Side-chain changes in a nanobody against an archaeal PRC-barrel domain-containing protein

The binder covers a surface of the target, an archaeal PRC-barrel domain-containing protein, made of a short helical stretch, its flanking loops and nearby strands. This surface mixes acidic and hydrophobic side chains with exposed backbone.

Target sequence: MNTDEERYEELFGKLVVNNYGRAIGLLEKLYIDRQTGMIKFLGVRLNNDAPEEIVSMFSVDDEGMLLVPKEYVLSMRDFVIIRTPRPEE

Starting nanobody (VHH) sequence: QVQLVESGGGLVQPGGRLRLSCAASGFTFSDYGMQWYRQSPGTERELVAAINPSGSFTDYGDSVKGRFTISRDNAKTTVYLEMNSLKPEDTATYYCSARKRREAYWGRGTQVTVSS

The two are predicted to dock like this:
């Protein structure tokens, strides 16, 4: 069965970037809501160079894995694209 | 030693206004993103608002958009939450959090009660 979960799992280890081209990290985990069976968060292992102005907007779990809410995902083809607030500078 | 101390909570009528403050010490405040969370008994903690280190980006939970405003004063090492048009559903303990890379620090919380 080809579920949303299976589609995301095919992208484990792939790059996560924001919609302005900034690399965030690698997709490593999914956090599932037991009640609905739907994905709540993507677990992203941060790159050392990930921009603090973006990544500090998200929570981390006990392992330091960045928790990106599923509704932030814009695309998942060869890699994961997430939306973030508009950059300023 | 890292400290985050929330203040400004209290009892307020529906439609009322409150301003929460979170005074920070023990770290380089301007390097950290700041977040406000809230939690009612029997529920999971939810994100209310977030602001990046420079203050150039903000984001809000859907239930508070248009009513709450997060801001920061890096010179005073303080983050604020302006709460307008308060509803009974906003009743919760509000927590301040500081985030950098894989780190998170938490305050002890301040109670907000909106009573009808």
């Amino acid at each position: 069965m080809n579920t949303d979960e299976e589609r995301y799992e095919e992208l484990f280890g792939k790059l996560v970037v924001n919609n302005y081209g900034r690399a965030i990290g690698l997709l490593e985990k999914l956090y599932i809501d037991r009640q609905t069976g739907m994905i709540k968060f993507l677990g992203v292992r941060l790159n050392n160079d990930a921009p603090e102005e973006i990544v500090s907007m998200f929570s981390v779990d006990d392992e330091g894995m960045l928790l990106v809410p599923k509704e932030y995902v814009l695309s998942m083809r060869d890699f994961v694209i997430i939306r973030t607030p508009r950059p300023e500078e | 030693q890292v400290q985050l101390v929330e203040s400004g909570g209290g009892l307020v009528q529906p439609g009322g206004r409150l301003r929460l403050s979170c005074a920070a010490s023990g770290f380089t405040f301007s390097d950290y993103g700041m977040q406000w969370y809230r939690q009612s008994p029997g529920t999971e903690r939810e994100l209310v608002a977030a602001i990046n280190p420079s203050g150039s980006f903000t984001d809000y939970g859907d239930s508070v958009k248009g009513r709450f405003t997060i801001s920061r004063d890096n010179a005073k090492t303080t983050v604020y939450l302006e709460m307008n048009s308060l509803k009974p559903e906003d009743t919760a303990t509000y927590y301040c959090s500081a985030r950098k890379r894989r780190e998170a620090y938490w305050g002890r919380g301040t109670q907000v009660t909106v009573s009808s």

Residues are numbered sequentially along each chain, without an antibody numbering scheme. In the starting design, CDR2 lies against target Glu53 and Met57, while CDR3 spans the region from target Leu46 to Gly64. Framework Tyr37 hydrogen-bonds to target Ser59, and framework Glu44 forms a salt bridge with target Lys40.

All structures are computed, and every effect comes from comparing predicted interfaces rather than from measurement. Each variant makes one change to the incumbent, the best design up to that point.

1. If R102G is introduced into CDR3, binding is predicted to weaken. In the starting design, Arg102 rests against target Leu46 and Gly64 and hydrogen-bonds to the Leu46 backbone. The glycine variant cannot be placed reliably on the target. Removing the side chain probably leaves this patch uncovered and may loosen the loop, so the starting design remains the incumbent.

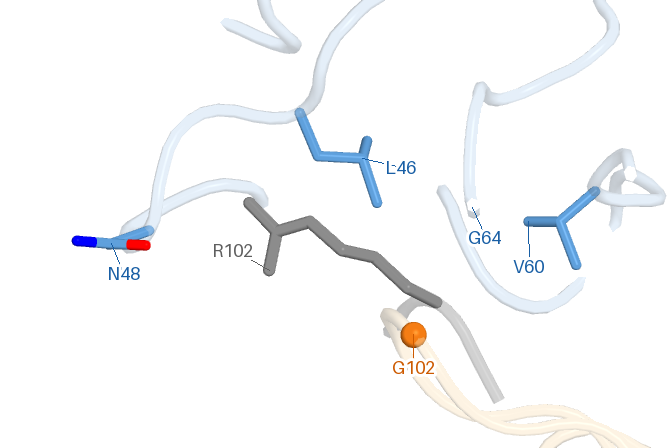
R102G overlaid on the incumbent's pose near target Leu46 and Gly64, with the old side chain gray, the new one orange and target residues blue. Only one of the repeated predictions is pictured each time, with dashes for its possible hydrogen bonds; some don't hold up in repeat predictions, and the text doesn't count them.

2. Q35H, in CDR1, appears to improve predicted binding greatly. Gln35 hydrogen-bonds to the backbone of target Ser56, Met57 and Phe58. His35 keeps the bonds to Ser56 and Met57 and trades the one to Phe58 for packing against that residue. The imidazole ring plausibly suits this spot because it offers both polar nitrogens and a flat surface, with less flexibility than glutamine. This variant becomes the incumbent.

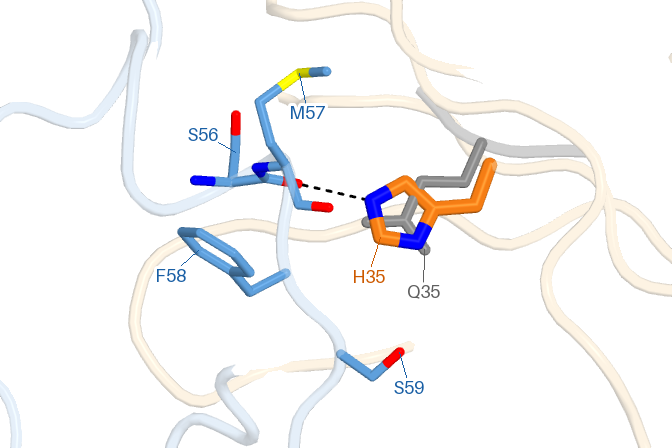
Q35H beside target Ser56, Met57, Phe58 and Ser59.

3. R99F, in CDR3, is expected to weaken binding greatly. Arg99 hydrogen-bonds to the backbone of target Val55 and Phe58 while lying against target Val60. With phenylalanine, no dependable binding arrangement emerges. Its ring cannot donate hydrogen bonds to backbone carbonyls, a likely reason for the loss, and Arg99 stays.

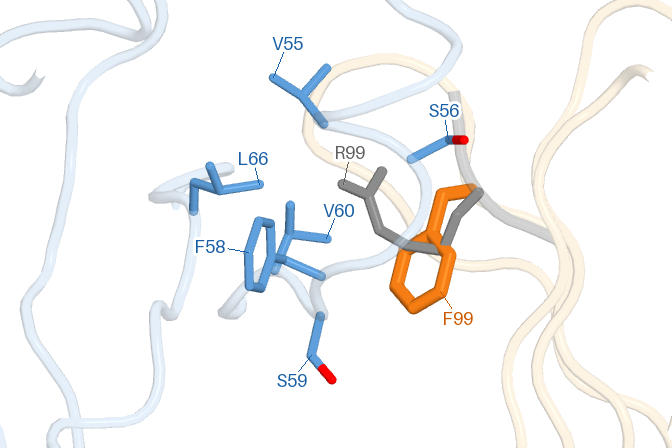
R99F overlaid on the incumbent's pose near target Val55, Phe58 and Val60.

4. If T58V is introduced into CDR2, predicted binding stays about the same. Binder Thr58 only grazes target Met57, as does the similarly shaped valine. The threonine hydroxyl seems to contribute little to the interface, and the change is not carried forward.

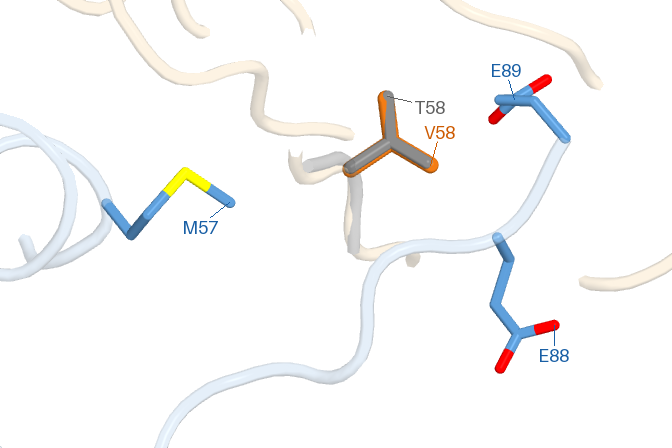
T58V near target Met57, Glu88 and Glu89.

5. N52L, in CDR2, appears to impair modelled binding severely. In the incumbent, Asn52 hydrogen-bonds to both the backbone and the side chain of target Glu53, and it nestles against Glu53 and Met57. The position of the leucine variant on the target is uncertain. Leucine is close to asparagine in size but has no polar group, which suggests that filling the space is not enough here. Asn52 is retained.

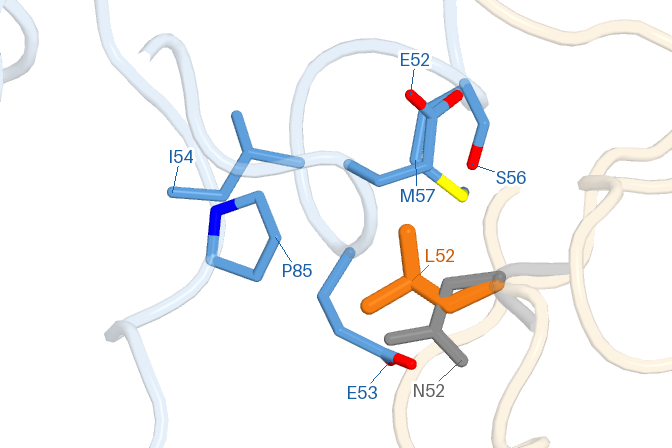
N52L overlaid on the incumbent's pose near target Glu53, Ser56 and Met57.

6. F57L, in CDR2, is expected to improve binding. Binder Phe57 sits against target Met57 and Pro85, whereas Leu57 keeps the Met57 contact and meets Pro87 in place of Pro85. New backbone-to-backbone hydrogen bonds also form, from binder Ser56 to target Glu88 and from binder Thr58 to target Arg86. The smaller hydrophobic side chain may let the target's C-terminal loop settle alongside CDR2. The new incumbent is Q35H/F57L.

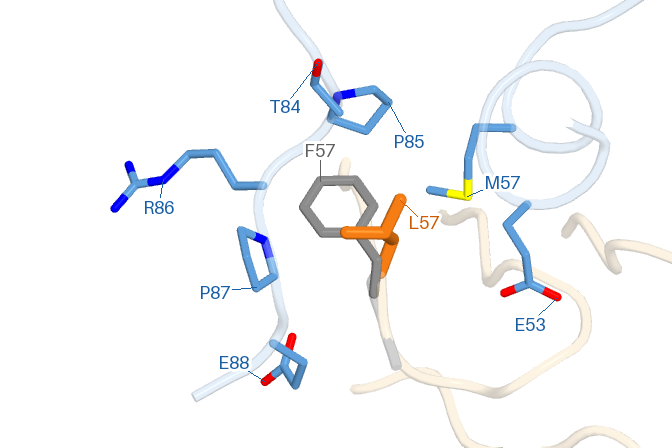
F57L with target Met57 and the segment from Thr84 to Glu88.

7. If R99Y is introduced, binding is predicted to weaken greatly. The change removes the arginine that bonds to the backbone of target Val55 and Phe58, and the resulting complex is too uncertain to interpret. Tyrosine can donate a hydrogen bond, but a hydroxyl on a rigid ring probably cannot reproduce the geometry of a guanidinium group on a flexible chain. The incumbent stands.

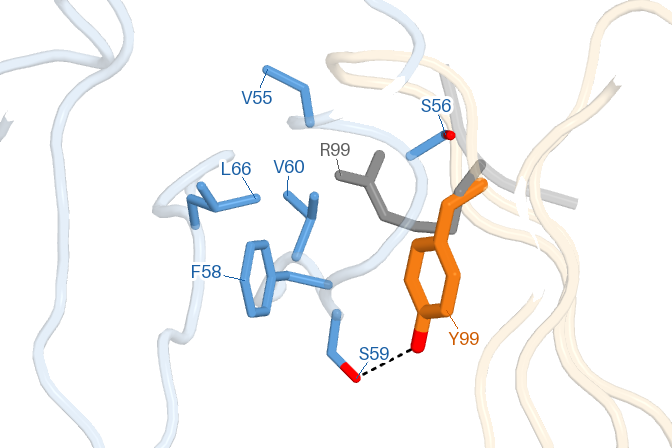
R99Y near target Val55, Phe58, Val60 and Leu66.

8. A104S, in CDR3, appears to have little effect on predicted binding. Ala104 makes only marginal contact with target Val60, and the same holds for serine. The added hydroxyl gains no hydrogen bond to the target at this peripheral position, and the change is not adopted.

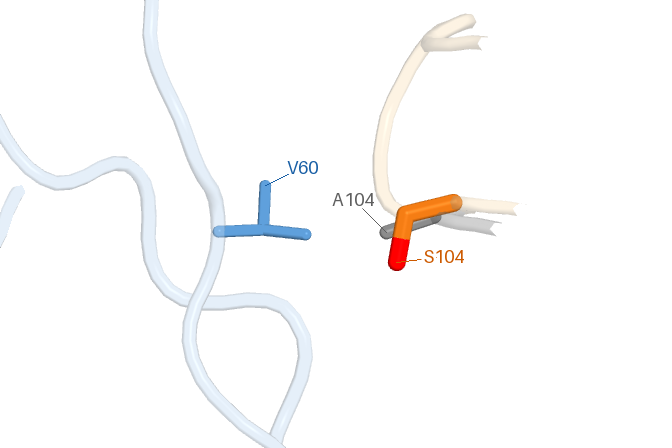
A104S next to target Val60.

9. R101H, in CDR3, is expected to weaken binding. Arg101 hydrogen-bonds to the backbone of target Asn47, Asn48 and Ala50, and it lies along target Glu52, with which it forms a salt bridge. His101 keeps the bond from its own backbone to Glu52 but otherwise only leans on target Leu46 and Asn48. Binder Lys100 also loses its contact with Glu52. Histidine is probably too short and too weakly charged to engage both the loop and the glutamate, so Arg101 stays.

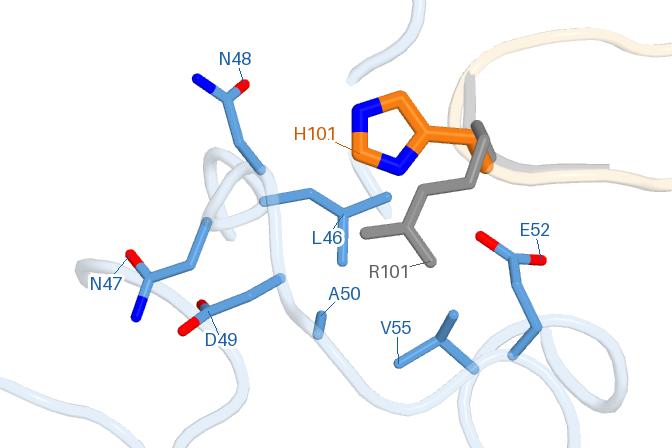
R101H with target Leu46, Asn47, Asn48, Ala50 and Glu52.

10. If A50H is introduced into CDR2, predicted binding falls sharply. The methyl group of binder Ala50 fits against target Met57, and the histidine variant yields no trustworthy model of the complex. A larger, polar ring most likely crowds the methionine, which binder Asn52 and Leu57 also touch. Alanine is kept.

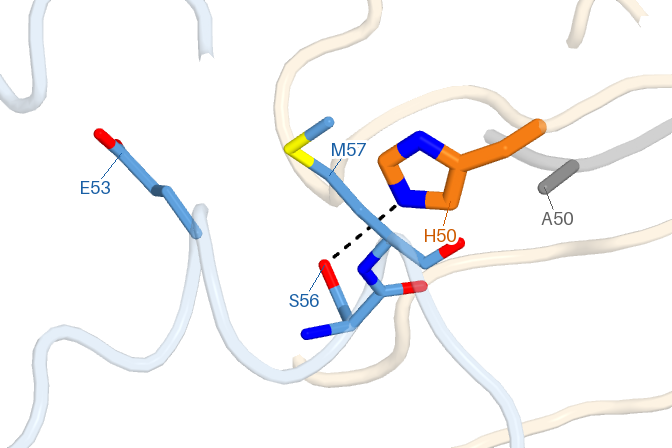
A50H near target Glu53, Ser56 and Met57.

11. S54Y, in CDR2, appears to impair modelled binding severely. Ser54 hydrogen-bonds to target Glu53 through both its backbone and its hydroxyl, while Tyr54 merely rests against that residue. Hydrogen bonds are also lost from binder His35, Asn52 and Ser56 to the backbone of target Met57, Glu53 and Glu88, respectively. A new contact between binder Asp59 and target Pro85 does not compensate. The rigid ring may shift CDR2 enough to disturb its neighbors, and the variant is set aside.

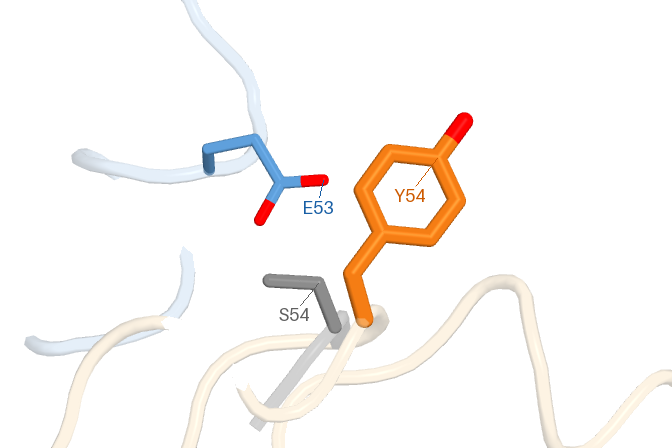
S54Y beside target Glu53.

12. R99L is expected to weaken binding greatly. Leucine could in principle cover target Val60, but it cannot replace the arginine's bonds to the backbone of target Val55 and Phe58, and no convincing complex is obtained. Together with the aromatic variants, this suggests that the position needs arginine's reach and polar tip more than hydrophobic bulk. The incumbent is unchanged.

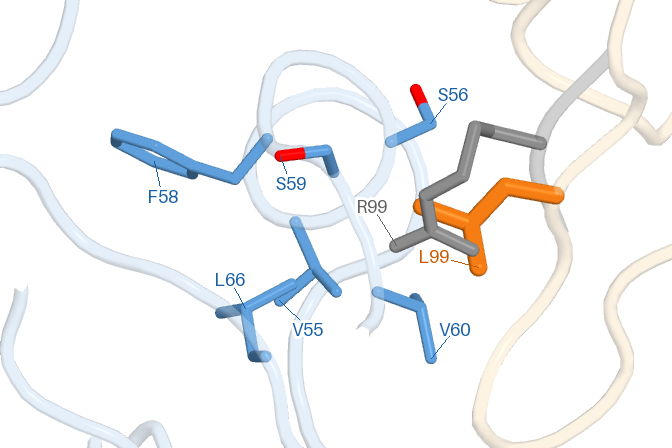
R99L near target Val55, Phe58, Val60 and Leu66.

13. If S54R is introduced, binding is predicted to stay about the same. Arg54 gives up the serine hydroxyl's bond to target Glu53 and lies against that residue without forming a salt bridge. Binder Asn52 loses its bond to the Glu53 backbone. Unlike tyrosine, however, arginine preserves the hydrogen bond from the backbone of position 54, so a large side chain seems tolerable if it is flexible enough to leave the loop in place. Ser54 is retained.

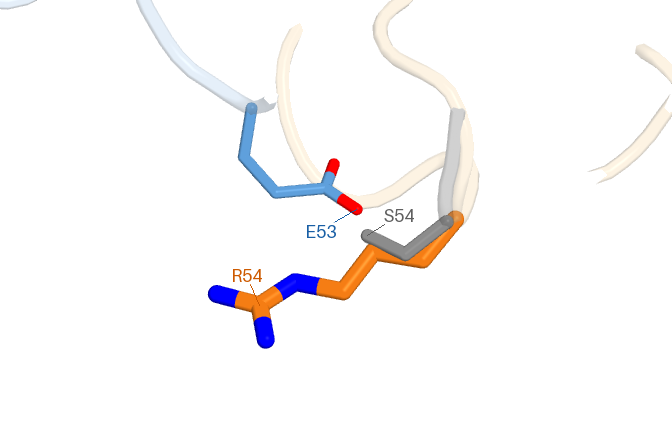
S54R beside target Glu53.

14. K100R, in CDR3, appears to make little difference to predicted binding. Lysine and arginine both lie against target Glu52, and neither forms a salt bridge with it. Either long, basic side chain seems adequate beside this acidic residue, and the incumbent keeps Lys100.

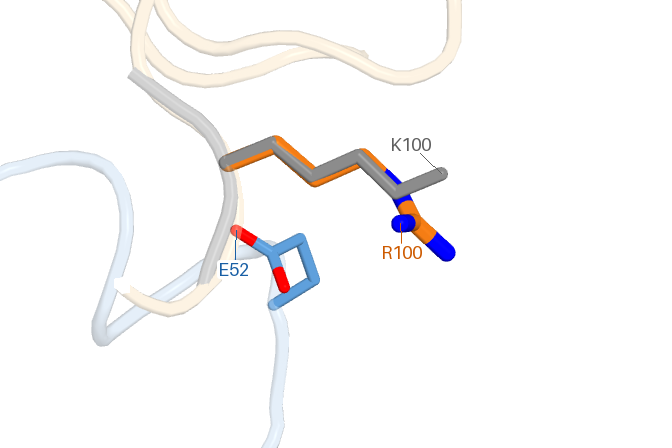
K100R next to target Glu52.

15. D59G, in CDR2, is expected to weaken binding greatly. Binder Asp59 hydrogen-bonds to target Tyr72, whereas glycine only brushes target Met57 and Glu89. The backbone pairing of binder Ser56 and Thr58 with target Glu88 and Arg86 disappears, as does the bond from binder His35 to the Met57 backbone. The lost link to Tyr72 and glycine's added flexibility may both unsettle this edge of the interface. Asp59 stays.

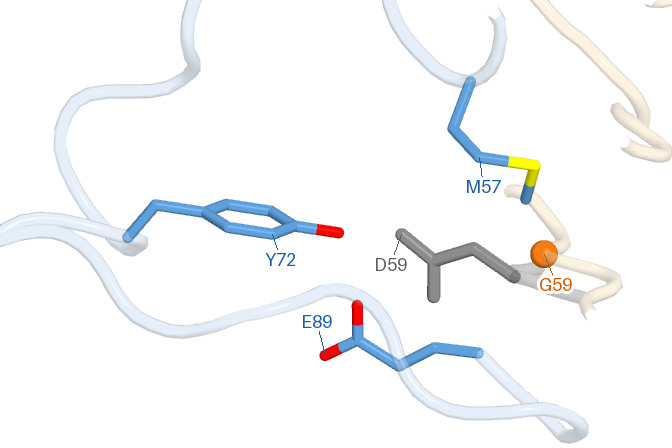
D59G with target Met57, Tyr72 and Glu89.

16. If R102I is introduced, predicted binding is essentially unchanged. Ile102 lacks the arginine's hydrogen bond to the backbone of target Leu46 but still covers Leu46 and Gly64. Set beside the glycine variant, this suggests that packing matters more than charge here. Binder residues 56 to 58 also lose their contacts with target Arg86, Pro87 and Glu88, and the contacts do not explain why this carries no evident cost. The change is not carried forward.

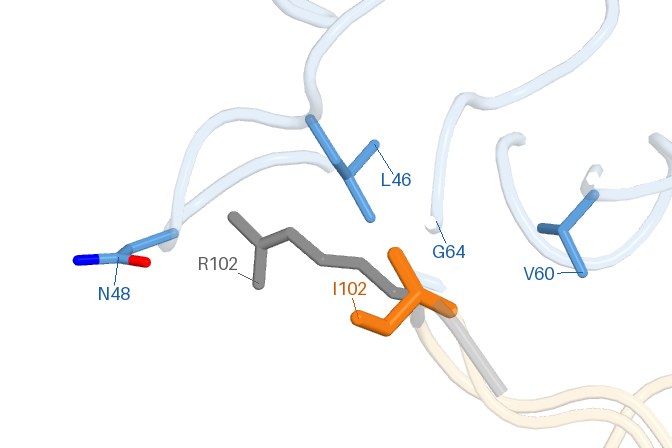
R102I near target Leu46, Asn48, Val60 and Gly64.

17. R101W appears to impair modelled binding severely. The change removes the arginine that links the backbone of target Asn47, Asn48 and Ala50 with the carboxylate of target Glu52, and the variant finds no well-defined place on the target. Like histidine, tryptophan lacks the guanidinium group, and its greater bulk may fit still less well against the loop. Arg101 is retained.

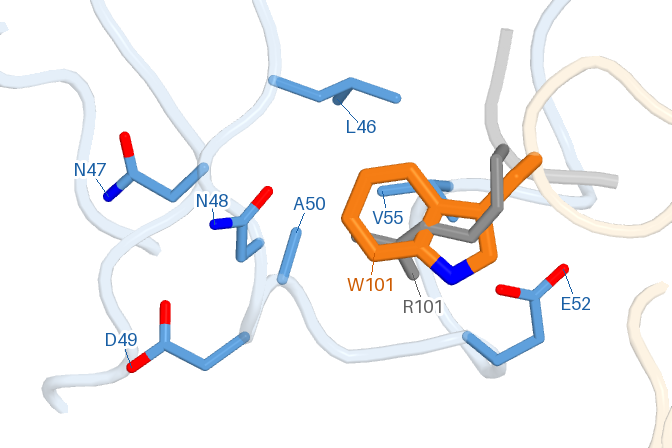
R101W with target Asn47, Asn48, Ala50 and Glu52.

The best design overall is Q35H/F57L. It is predicted to bind far better than the starting nanobody, although its modelled interface is only moderately confident.

Final sequence: QVQLVESGGGLVQPGGRLRLSCAASGFTFSDYGMHWYRQSPGTERELVAAINPSGSLTDYGDSVKGRFTISRDNAKTTVYLEMNSLKPEDTATYYCSARKRREAYWGRGTQVTVSS

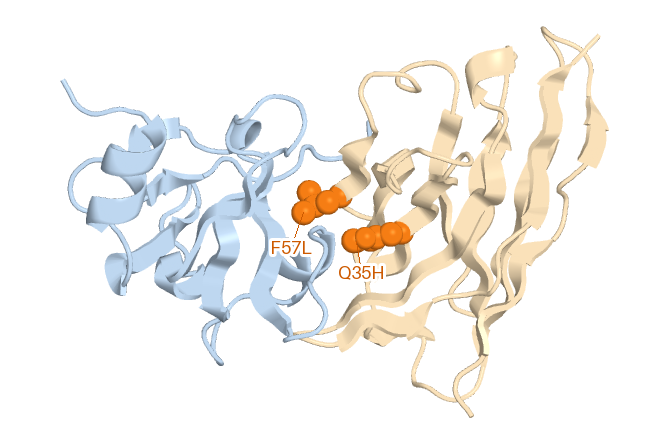
The whole final complex, with the target pale blue, the binder pale orange and the side chains changed by Q35H/F57L as orange spheres.

The predictions favor a binder that hydrogen-bonds to the exposed backbone in and around the target's helical stretch. Arg99 does so at target Val55 and Phe58, and Arg101 does so along the preceding loop while pairing with target Glu52. Histidine is preferred to glutamine at binder position 35, where it combines backbone bonds with packing against target Phe58. In CDR2, polar Asn52 suits target Glu53, and Asp59 suits target Tyr72.

Nonpolar contacts appear to depend on size. Around target Met57, the predictions favor a small alanine at binder position 50 and leucine over phenylalanine at 57. Position 102 seems to need a side chain that covers target Leu46 and Gly64, and either arginine or isoleucine serves. Binder positions 58, 100 and 104 accept the conservative changes tried, and 54 accepts arginine, all without predicted gain.

The changes to avoid, on these predictions, are aromatic or aliphatic replacements at binder position 99, ring side chains at 101, leucine at 52, histidine at 50, tyrosine at 54, and glycine at 59 or 102.